# Designing a minibinder against an ArsC family protein

The target was an ArsC family protein.

Target sequence: MLFVCYPKCTTCQKAKKWLTEKGISFEERDIKTENPTKEELEAWYKKSGLPLKRFFNTSGILYKEMKLKDRLPEMTEDEQLTLLSTDGMLVKRPILISDEQVLVGFKEKEWETLKA

Starting binder: GRKEAEEKFFKILMKLLKKLGLDREYRLVKEEYEKGYKEEEMEFYEQIFPVIIAKKKNKKAEENFMKYFFIAEDKKAEKKFEILIEFLEKYLL

The predicted pose of the binder on its target:
């Protein structure tokens, strides 16, 4: 199970604590220094079944600076996946990837569906 | 009240950003303040504070900022602002 996160993110640390308390084993990956590739993002998006917008860090400095709230509706999914691959700080965190699921952002109700 | 704590927080934060020459961060914070507070704003400020801490090279601030944001996360808005004001006053002013 892969846990993609940012170390200086309280939500990521909260999710990591939740996983540990449940006894769930995971490999940790820094979303900033080992950012997701376009191919990874496309695969995770497809497996997640979630809207692509869920993969954007809407509270992020880059998201706000680039005015992405207004720009995303004018972009194709391929363009959005390309954009997400350019900087890990654009990507919503944490992301949990397993064989069965991809969970995006820490939402305890969603994470309780985890099959581990 | 909540509005008074919010106004105090933003006044302190924007003044500090301006003093430090962090013009990009100043503009972004000002824009968010003008839109009004939203719960997701905490993650935005969690990204702003490290920039200030790095500029001031304050090791104690670096060691403690995550603790303050953890404590603030579970509080109502007025208390969140009070906690972040306390951090700014203790370590960065």
């Amino acid at each position: 199970m892969l846990f993609v996160c940012y170390p200086k993110c309280t939500t990521c640390q909260k999710a990591k604590k939740w996983l540990t308390e449940k006894g769930i084993s995971f490999e940790e990956r820094d979303i900033k220094t080992e950012n997701p590739t376009k191919e990874e993002l496309e695969a995770w998006y497809k497996k997640s079944g979630l809207p692509l917008k869920r993969f954007f860090n809407t509270s992020g400095i880059l998201y706000k600076e680039m005015k992405l709230k207004d720009r995303l509706p004018e972009m194709t999914e391929d363009e959005q996946l390309t954009l997400l691959s350019t900087d890990g700080m654009l990507v919503k965190r944490p992301i949990l990837i397993s064989d069965e699921q991809v969970l995006v952002g820490f939402k305890e109700k969603e994470w309780e569906t985890l099959k581990a | 009240g909540r509005k008074e704590a919010e106004e105090k927080f933003f006044k302190i934060l924007m003044k500090l950003l301006k003093k430090l020459g962090l013009d990009r961060e100043y503009r972004l914070v000002k824009e968010e303040y003008e839109k009004g507070y939203k719960e997701e704003e905490m993650e935005f400020y969690e990204q702003i504070f490290p920039v200030i801490i790095a500029k001031k090279k304050n090791k104690k601030a670096e060691e403690n900022f995550m603790k303050y944001f953890f404590i603030a996360e579970d509080k109502k808005a007025e208390k969140k602002f009070e906690i972040l004001i306390e951090f700014l006053e203790k370590y960065l002013l």

All structures and outcomes here were computed from models of the binding interface, and none was measured.

## Along binder helix 3

In the Tyr45Leu variant, the binder's predicted hold on the target was unchanged. Neither side chain at this helix 3 position made a steady contact with the target, and the starting design remained the current lead.

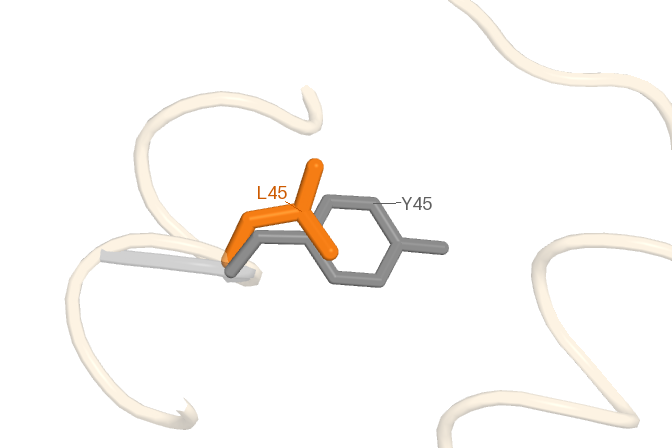
Tyr45Leu, with the old side chain in gray and the new one in orange; target residues, blue in these close-ups, are too distant to be drawn here. These views use one predicted model apiece and draw its polar contacts as dashes; the description keeps to bonds found in a majority of the models.

Introduced into the binder, Pro50Leu improved the predicted affinity. The helix 3 proline had no steady partner, whereas leucine packed against the target's loop residue Lys8, although binder Glu46 lost its packing on target Cys9. Leucine probably helped by reaching the aliphatic stem of the lysine, and it may also have suited the helix better. This variant became the current lead.

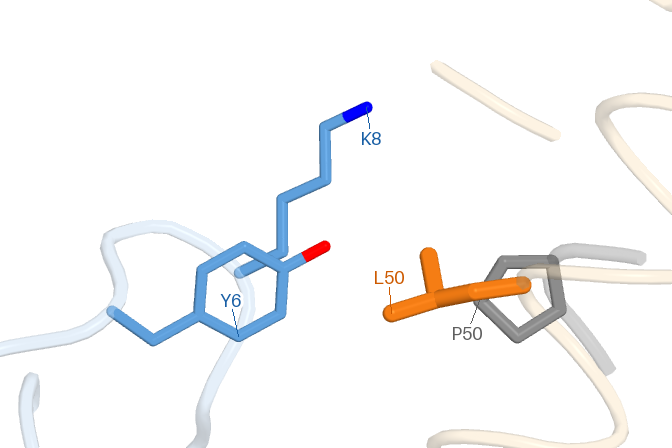
Pro50Leu with target Tyr6 and Lys8.

For Phe44Gln, the prediction was a large loss of affinity. The helix 3 phenylalanine had lain against the target's helical residues Ile61 and Lys64. Glutamine still touched Lys64 and hydrogen-bonded to it, but left Ile61. Nearby, binder Leu28 shifted from target Glu65 to Ile61, and binder Glu31 lost its salt bridge to target Lys67. Polar contacts were apparently a poor substitute for the ring's hydrophobic surface, and Phe44 stayed.

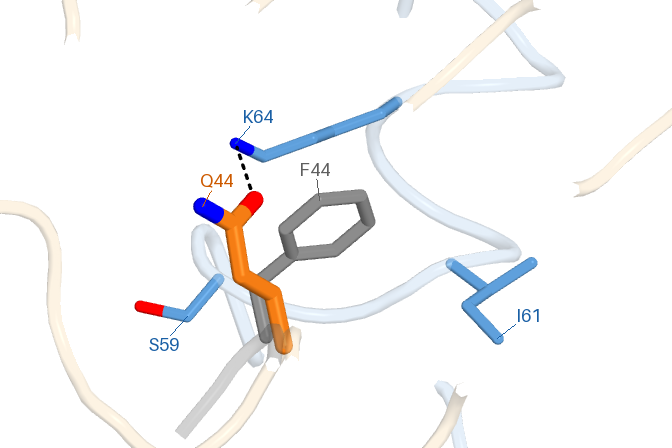
Phe44Gln with target Ser59, Ile61 and Lys64.

## Helices 3 and 4 and the target's Thr10 region

With Phe70Met, the binder was predicted to hold the target more strongly. In the current lead, this helix 4 phenylalanine rested on target Lys14. Methionine settled against Thr10 and Gln13 instead, and binder Phe65 gained a contact with target Lys8. A flexible side chain may have fitted this stretch of target helix more easily than a rigid ring. The swap joined Leu50 in the current lead.

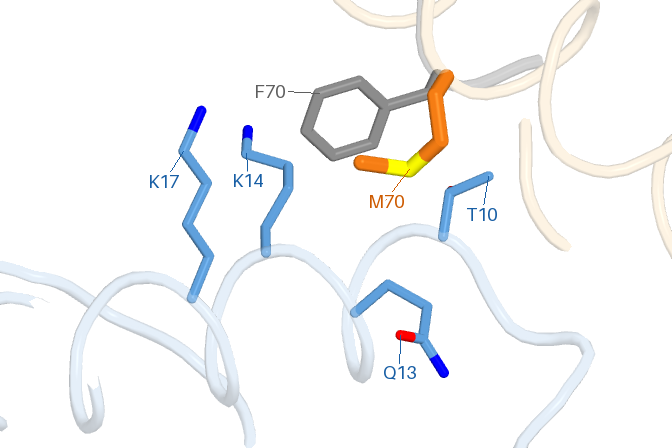
Phe70Met with target Thr10, Gln13, Lys14 and Lys17.

Ala54Glu left the computed affinity where it was. Both side chains at this helix 3 position lacked a steady target partner, so the added charge had no evident use and was not kept.

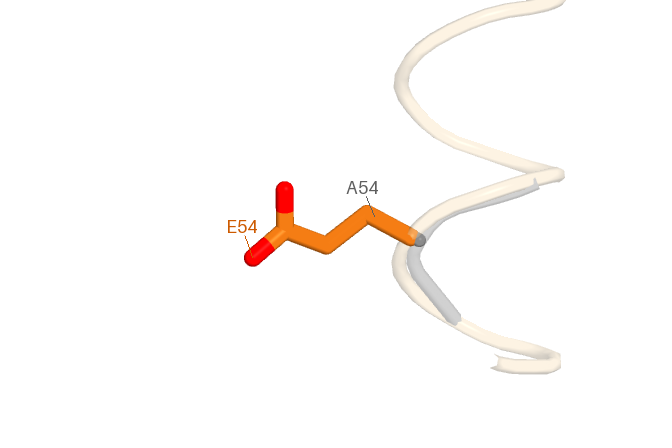
Ala54Glu, with no target residue near enough to draw.

The predicted outcome of Glu73Met was no change in affinity. On helix 4, the glutamate had both packed against target Lys14 and formed a salt bridge with it. Methionine moved to Thr10, while binder Leu50 and Phe65 lost their respective contacts with target Tyr6 and Lys8. The new packing may have offset those losses, but the current lead kept Glu73.

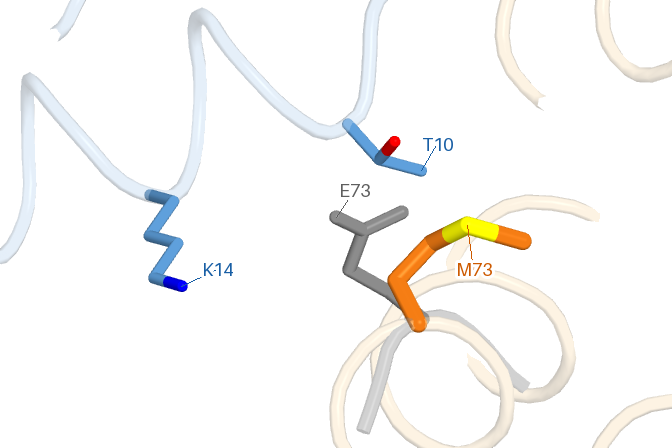
Glu73Met with target Thr10 and Lys14.

In the Glu43Gln variant, the modelled grip was about the same. The neutral amide preserved this helix 3 position's hydrogen bond to target Thr11, and binder Asp74 picked up a salt bridge with target Lys14. A negative charge therefore seemed unnecessary at position 43, though the swap was not adopted.

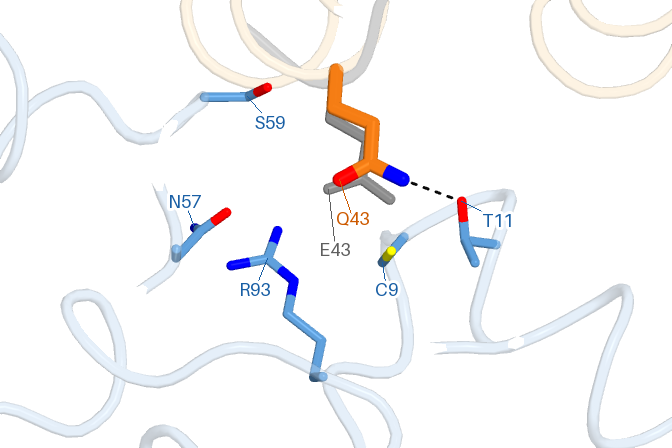
Glu43Gln with target Cys9, Thr11, Asn57, Ser59 and Arg93.

Placing Glu46Phe in helix 3 conserved the predicted affinity. Glutamate had hydrogen-bonded to both the backbone and side chain of target Thr10, whereas phenylalanine only packed against it. Binder Glu73 gained a hydrogen bond to Thr10 and Asp74 paired with target Lys14, while the binder's Leu50 left Tyr6 and its Glu62 lost a salt bridge to Lys8. These exchanges may have cancelled out, and Glu46 remained.

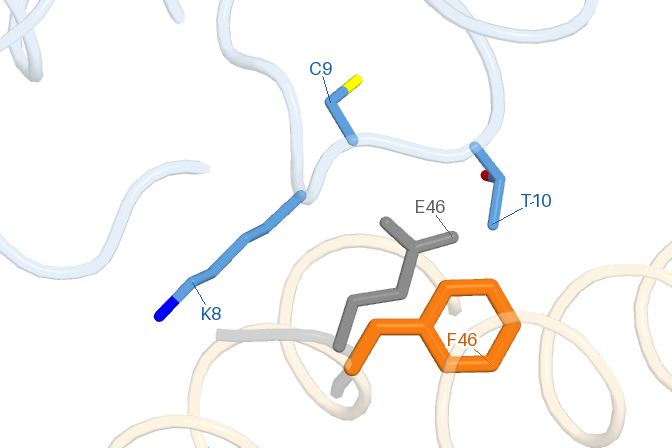
Glu46Phe with target Lys8, Cys9 and Thr10.

## Around the target's lysines

For Leu28Phe, the models indicated a loss of affinity. The helix 2 leucine had sat against target Lys64 and Glu65. Phenylalanine kept those contacts and reached Ile61 too, but binder Glu32 no longer packed on Lys64. The ring may have crowded its neighbors despite touching more of the target, and the swap was dropped.

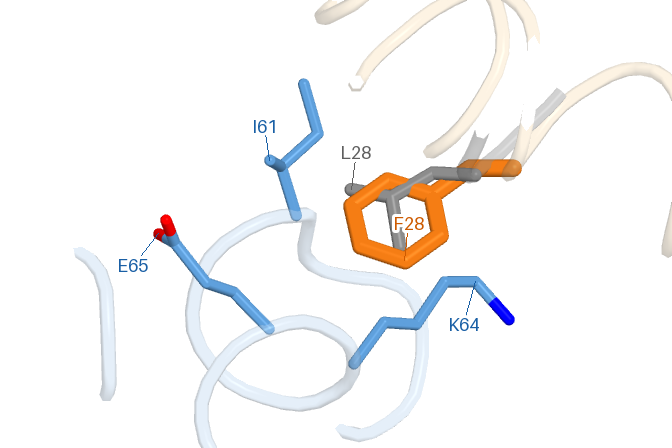
Leu28Phe with target Ile61, Lys64 and Glu65.

In the Glu41Lys variant, the predicted hold was no different. Reversing this helix 3 charge removed a salt bridge to target Lys64, and the binder's Leu50 and Phe65 slipped off Tyr6 and Lys8. Meanwhile, binder Glu43 paired with target Lys92, and binder Gln47 hydrogen-bonded to the backbone of target Ser59. The original bridge appeared replaceable, but nothing favored carrying the swap forward.

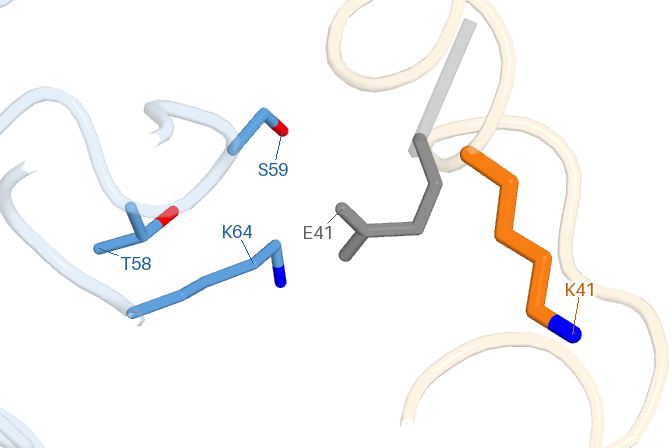
Glu41Lys with target Thr58, Ser59 and Lys64.

Introduced into helix 2, Glu31Lys gave much the same computed affinity. The salt bridge to the target's loop residue Lys67 disappeared, and the new lysine found no steady partner. Exposed ion pairs often contribute little because water competes for both charges, which could explain this result. The current lead stood.

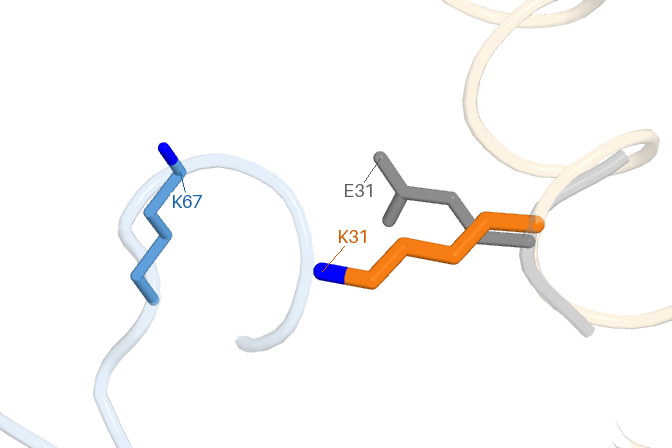
Glu31Lys with target Lys67.

Glu73Asp brought no predicted change in affinity. The shorter acid on helix 4 retained the salt bridge to target Lys14 but no longer packed against it. As with methionine here, giving up that packing seemed to cost little, and Glu73 was retained.

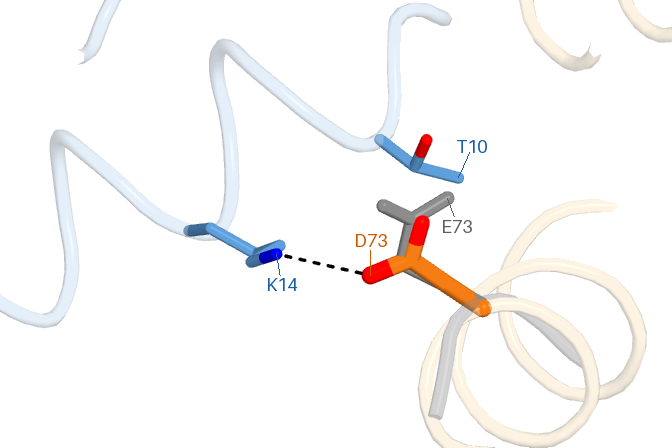
Glu73Asp with target Thr10 and Lys14.

With Phe44Asn, the binder's modelled hold was far weaker. Asparagine abandoned target Ile61 and Lys64 and touched Ser59 instead. Along helix 3, binder Glu40 lost its backbone hydrogen bond to Ser59 and Glu41 its salt bridge to Lys64, while binder Leu28 again slid from Glu65 to Ile61. Together with the glutamine variant, this suggested that the ring both covered a hydrophobic patch and positioned its neighbors. Phe44 was kept.

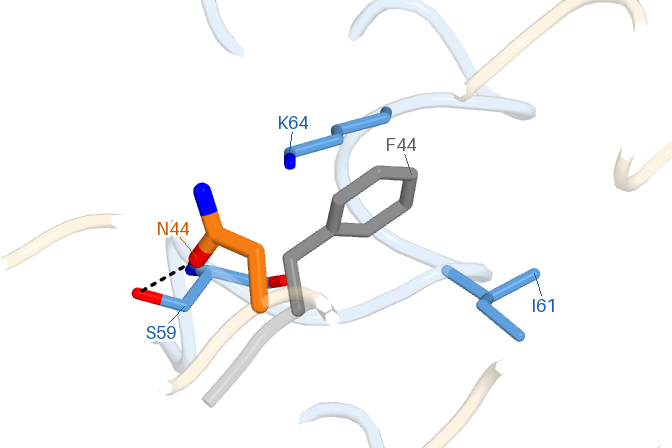
Phe44Asn with target Ser59, Ile61 and Lys64.

## Beside the target's Thr10 and Thr11

Glu43Asp preserved the predicted affinity. The shorter helix 3 side chain exchanged its hydrogen bond to target Thr11 for one to Asn57 and a salt bridge to Arg93, both in target loops. This polar pocket evidently offered alternative partners of similar value, and the current lead did not change.

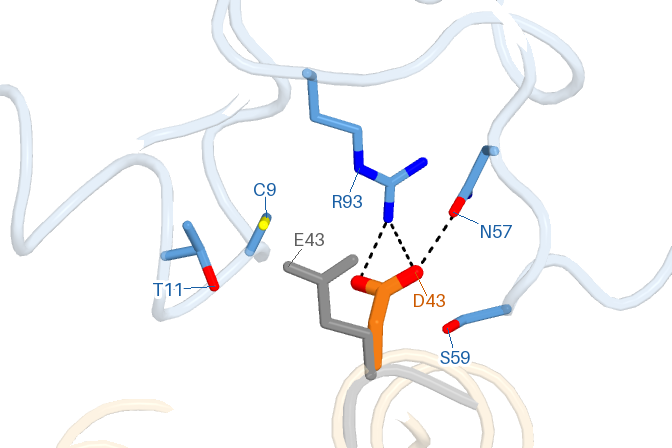
Glu43Asp with target Cys9, Thr11, Asn57, Ser59 and Arg93.

For Phe69Tyr, the computed result was neither a gain nor a loss of affinity. The helix 4 phenylalanine had only grazed target Thr10, whereas tyrosine packed against it and binder Glu73 gained a hydrogen bond there. Other contacts shifted in both directions, with losses at target Tyr6, Lys8 and Lys64 that may have balanced the gains. The swap was set aside.

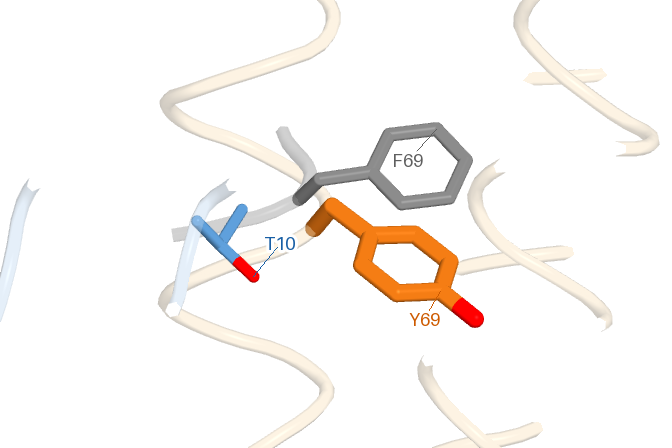
Phe69Tyr with target Thr10.

## The target's Glu65 and Lys8 flanks

In the Arg24Tyr variant, the predicted hold was weaker. The helix 2 arginine had lain along target Glu65 and formed a salt bridge with it. Tyrosine packed against Glu65 and Ile61 without a polar bond. Binder Leu28 lost touch with Glu65, and the binder's Leu50 and Phe65 came off Tyr6 and Lys8. The ring may have disturbed how the binder sat, so Arg24 stayed.

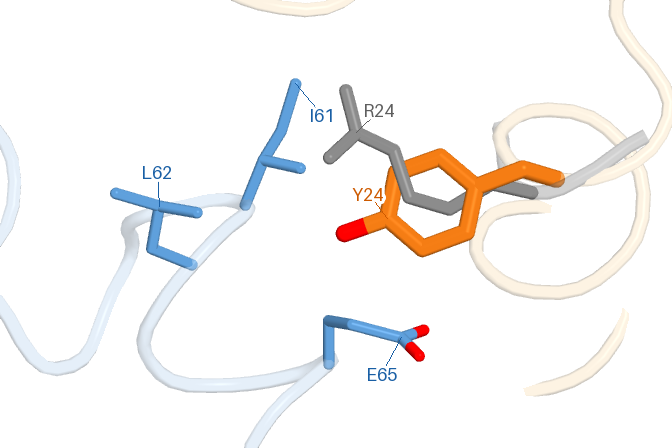
Arg24Tyr with target Ile61, Leu62 and Glu65.

Leu28Ser compromised the modelled affinity. Serine on helix 2 lost leucine's contact with target Lys64 and scarcely reached Glu65. Binder Arg24 also stopped packing on Glu65, and binder Glu25 came close to that like charge. Since both serine and phenylalanine fared worse, the site seemed to prefer a medium-sized hydrophobic residue, and Leu28 remained.

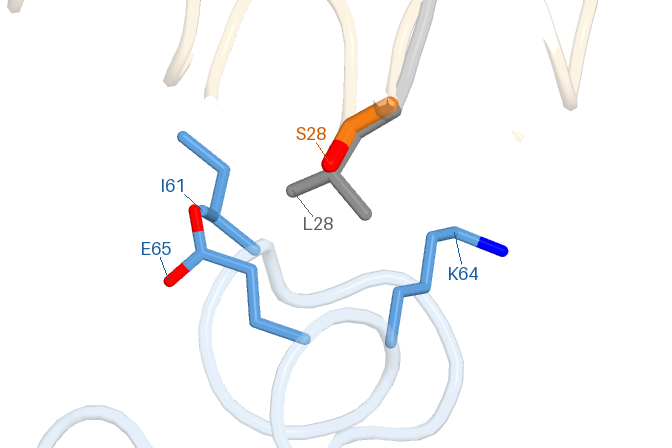
Leu28Ser with target Ile61, Lys64 and Glu65.

The prediction for Arg24Asn was no change in affinity. Asparagine still packed against target Glu65 from helix 2 and replaced the salt bridge with a hydrogen bond. Set beside the tyrosine variant, this implied that a polar bond to Glu65, or a less bulky shape, mattered more than positive charge. The current lead kept arginine.

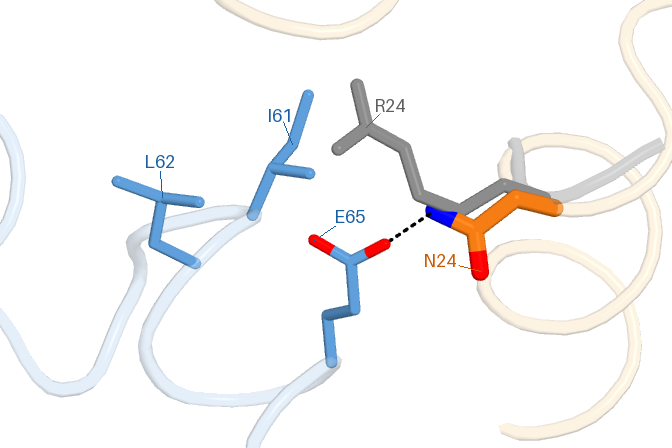
Arg24Asn with target Ile61, Leu62 and Glu65.

In the Glu62Ala variant, the binder's expected grip was essentially unchanged. Alanine on helix 4 gave up the salt bridge to target Lys8 and made no steady contact of its own. That ion pair seemed dispensable, but removing it offered no advantage, and the swap was not kept.

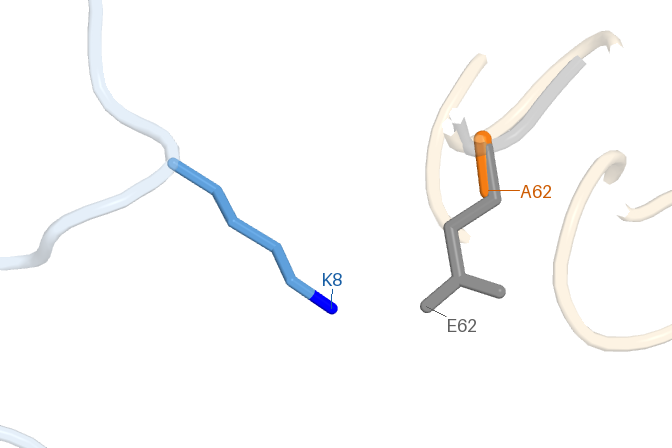
Glu62Ala with target Lys8.

## The interface as a whole

The best design overall carried Pro50Leu and Phe70Met. Its predicted binding was far better than that of the starting design, and its interface was modelled with confidence.

Final binder: GRKEAEEKFFKILMKLLKKLGLDREYRLVKEEYEKGYKEEEMEFYEQIFLVIIAKKKNKKAEENFMKYFMIAEDKKAEKKFEILIEFLEKYLL

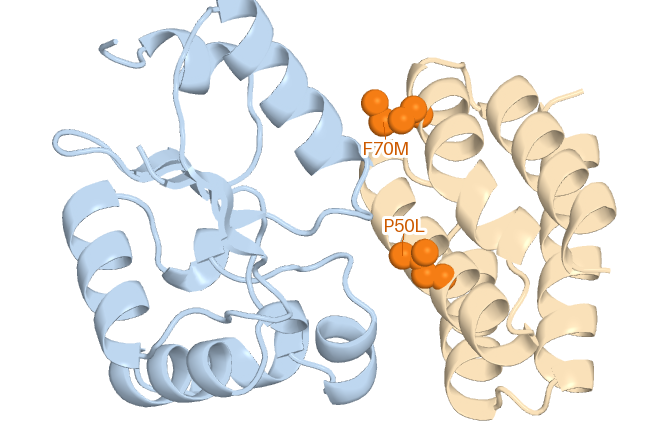
The final complex, with the target in pale blue, the binder in pale orange and the side chains that differ from the start as orange spheres.

The predictions favored nonpolar packing on two patches of the target. At Ile61, Lys64 and Glu65, the binder did best with the aromatic Phe44 and the medium-sized aliphatic Leu28. Its Gln47 and Ile48 also touched Ile61, though neither was varied. At the other patch, the preferred residues were Leu50 against target Tyr6 and Lys8, and the flexible Met70 against Thr10 and Gln13, alongside the untested Met66.

Polar positions were more forgiving. Binder position 24 accepted arginine or asparagine as a partner for target Glu65, and position 43 accepted either acid or glutamine. The salt bridges from binder Glu31, Glu41, Glu62 and Glu73 could each be lost individually with little predicted cost, as could the hydrogen bonds from Glu46.

The models argued most strongly against polar amides at binder position 44, and also against serine at 28 and aromatic rings at 24 or 28. Simply touching more of the target was not enough: the predictions favored side chains that fitted their patch and left the neighboring packing largely intact.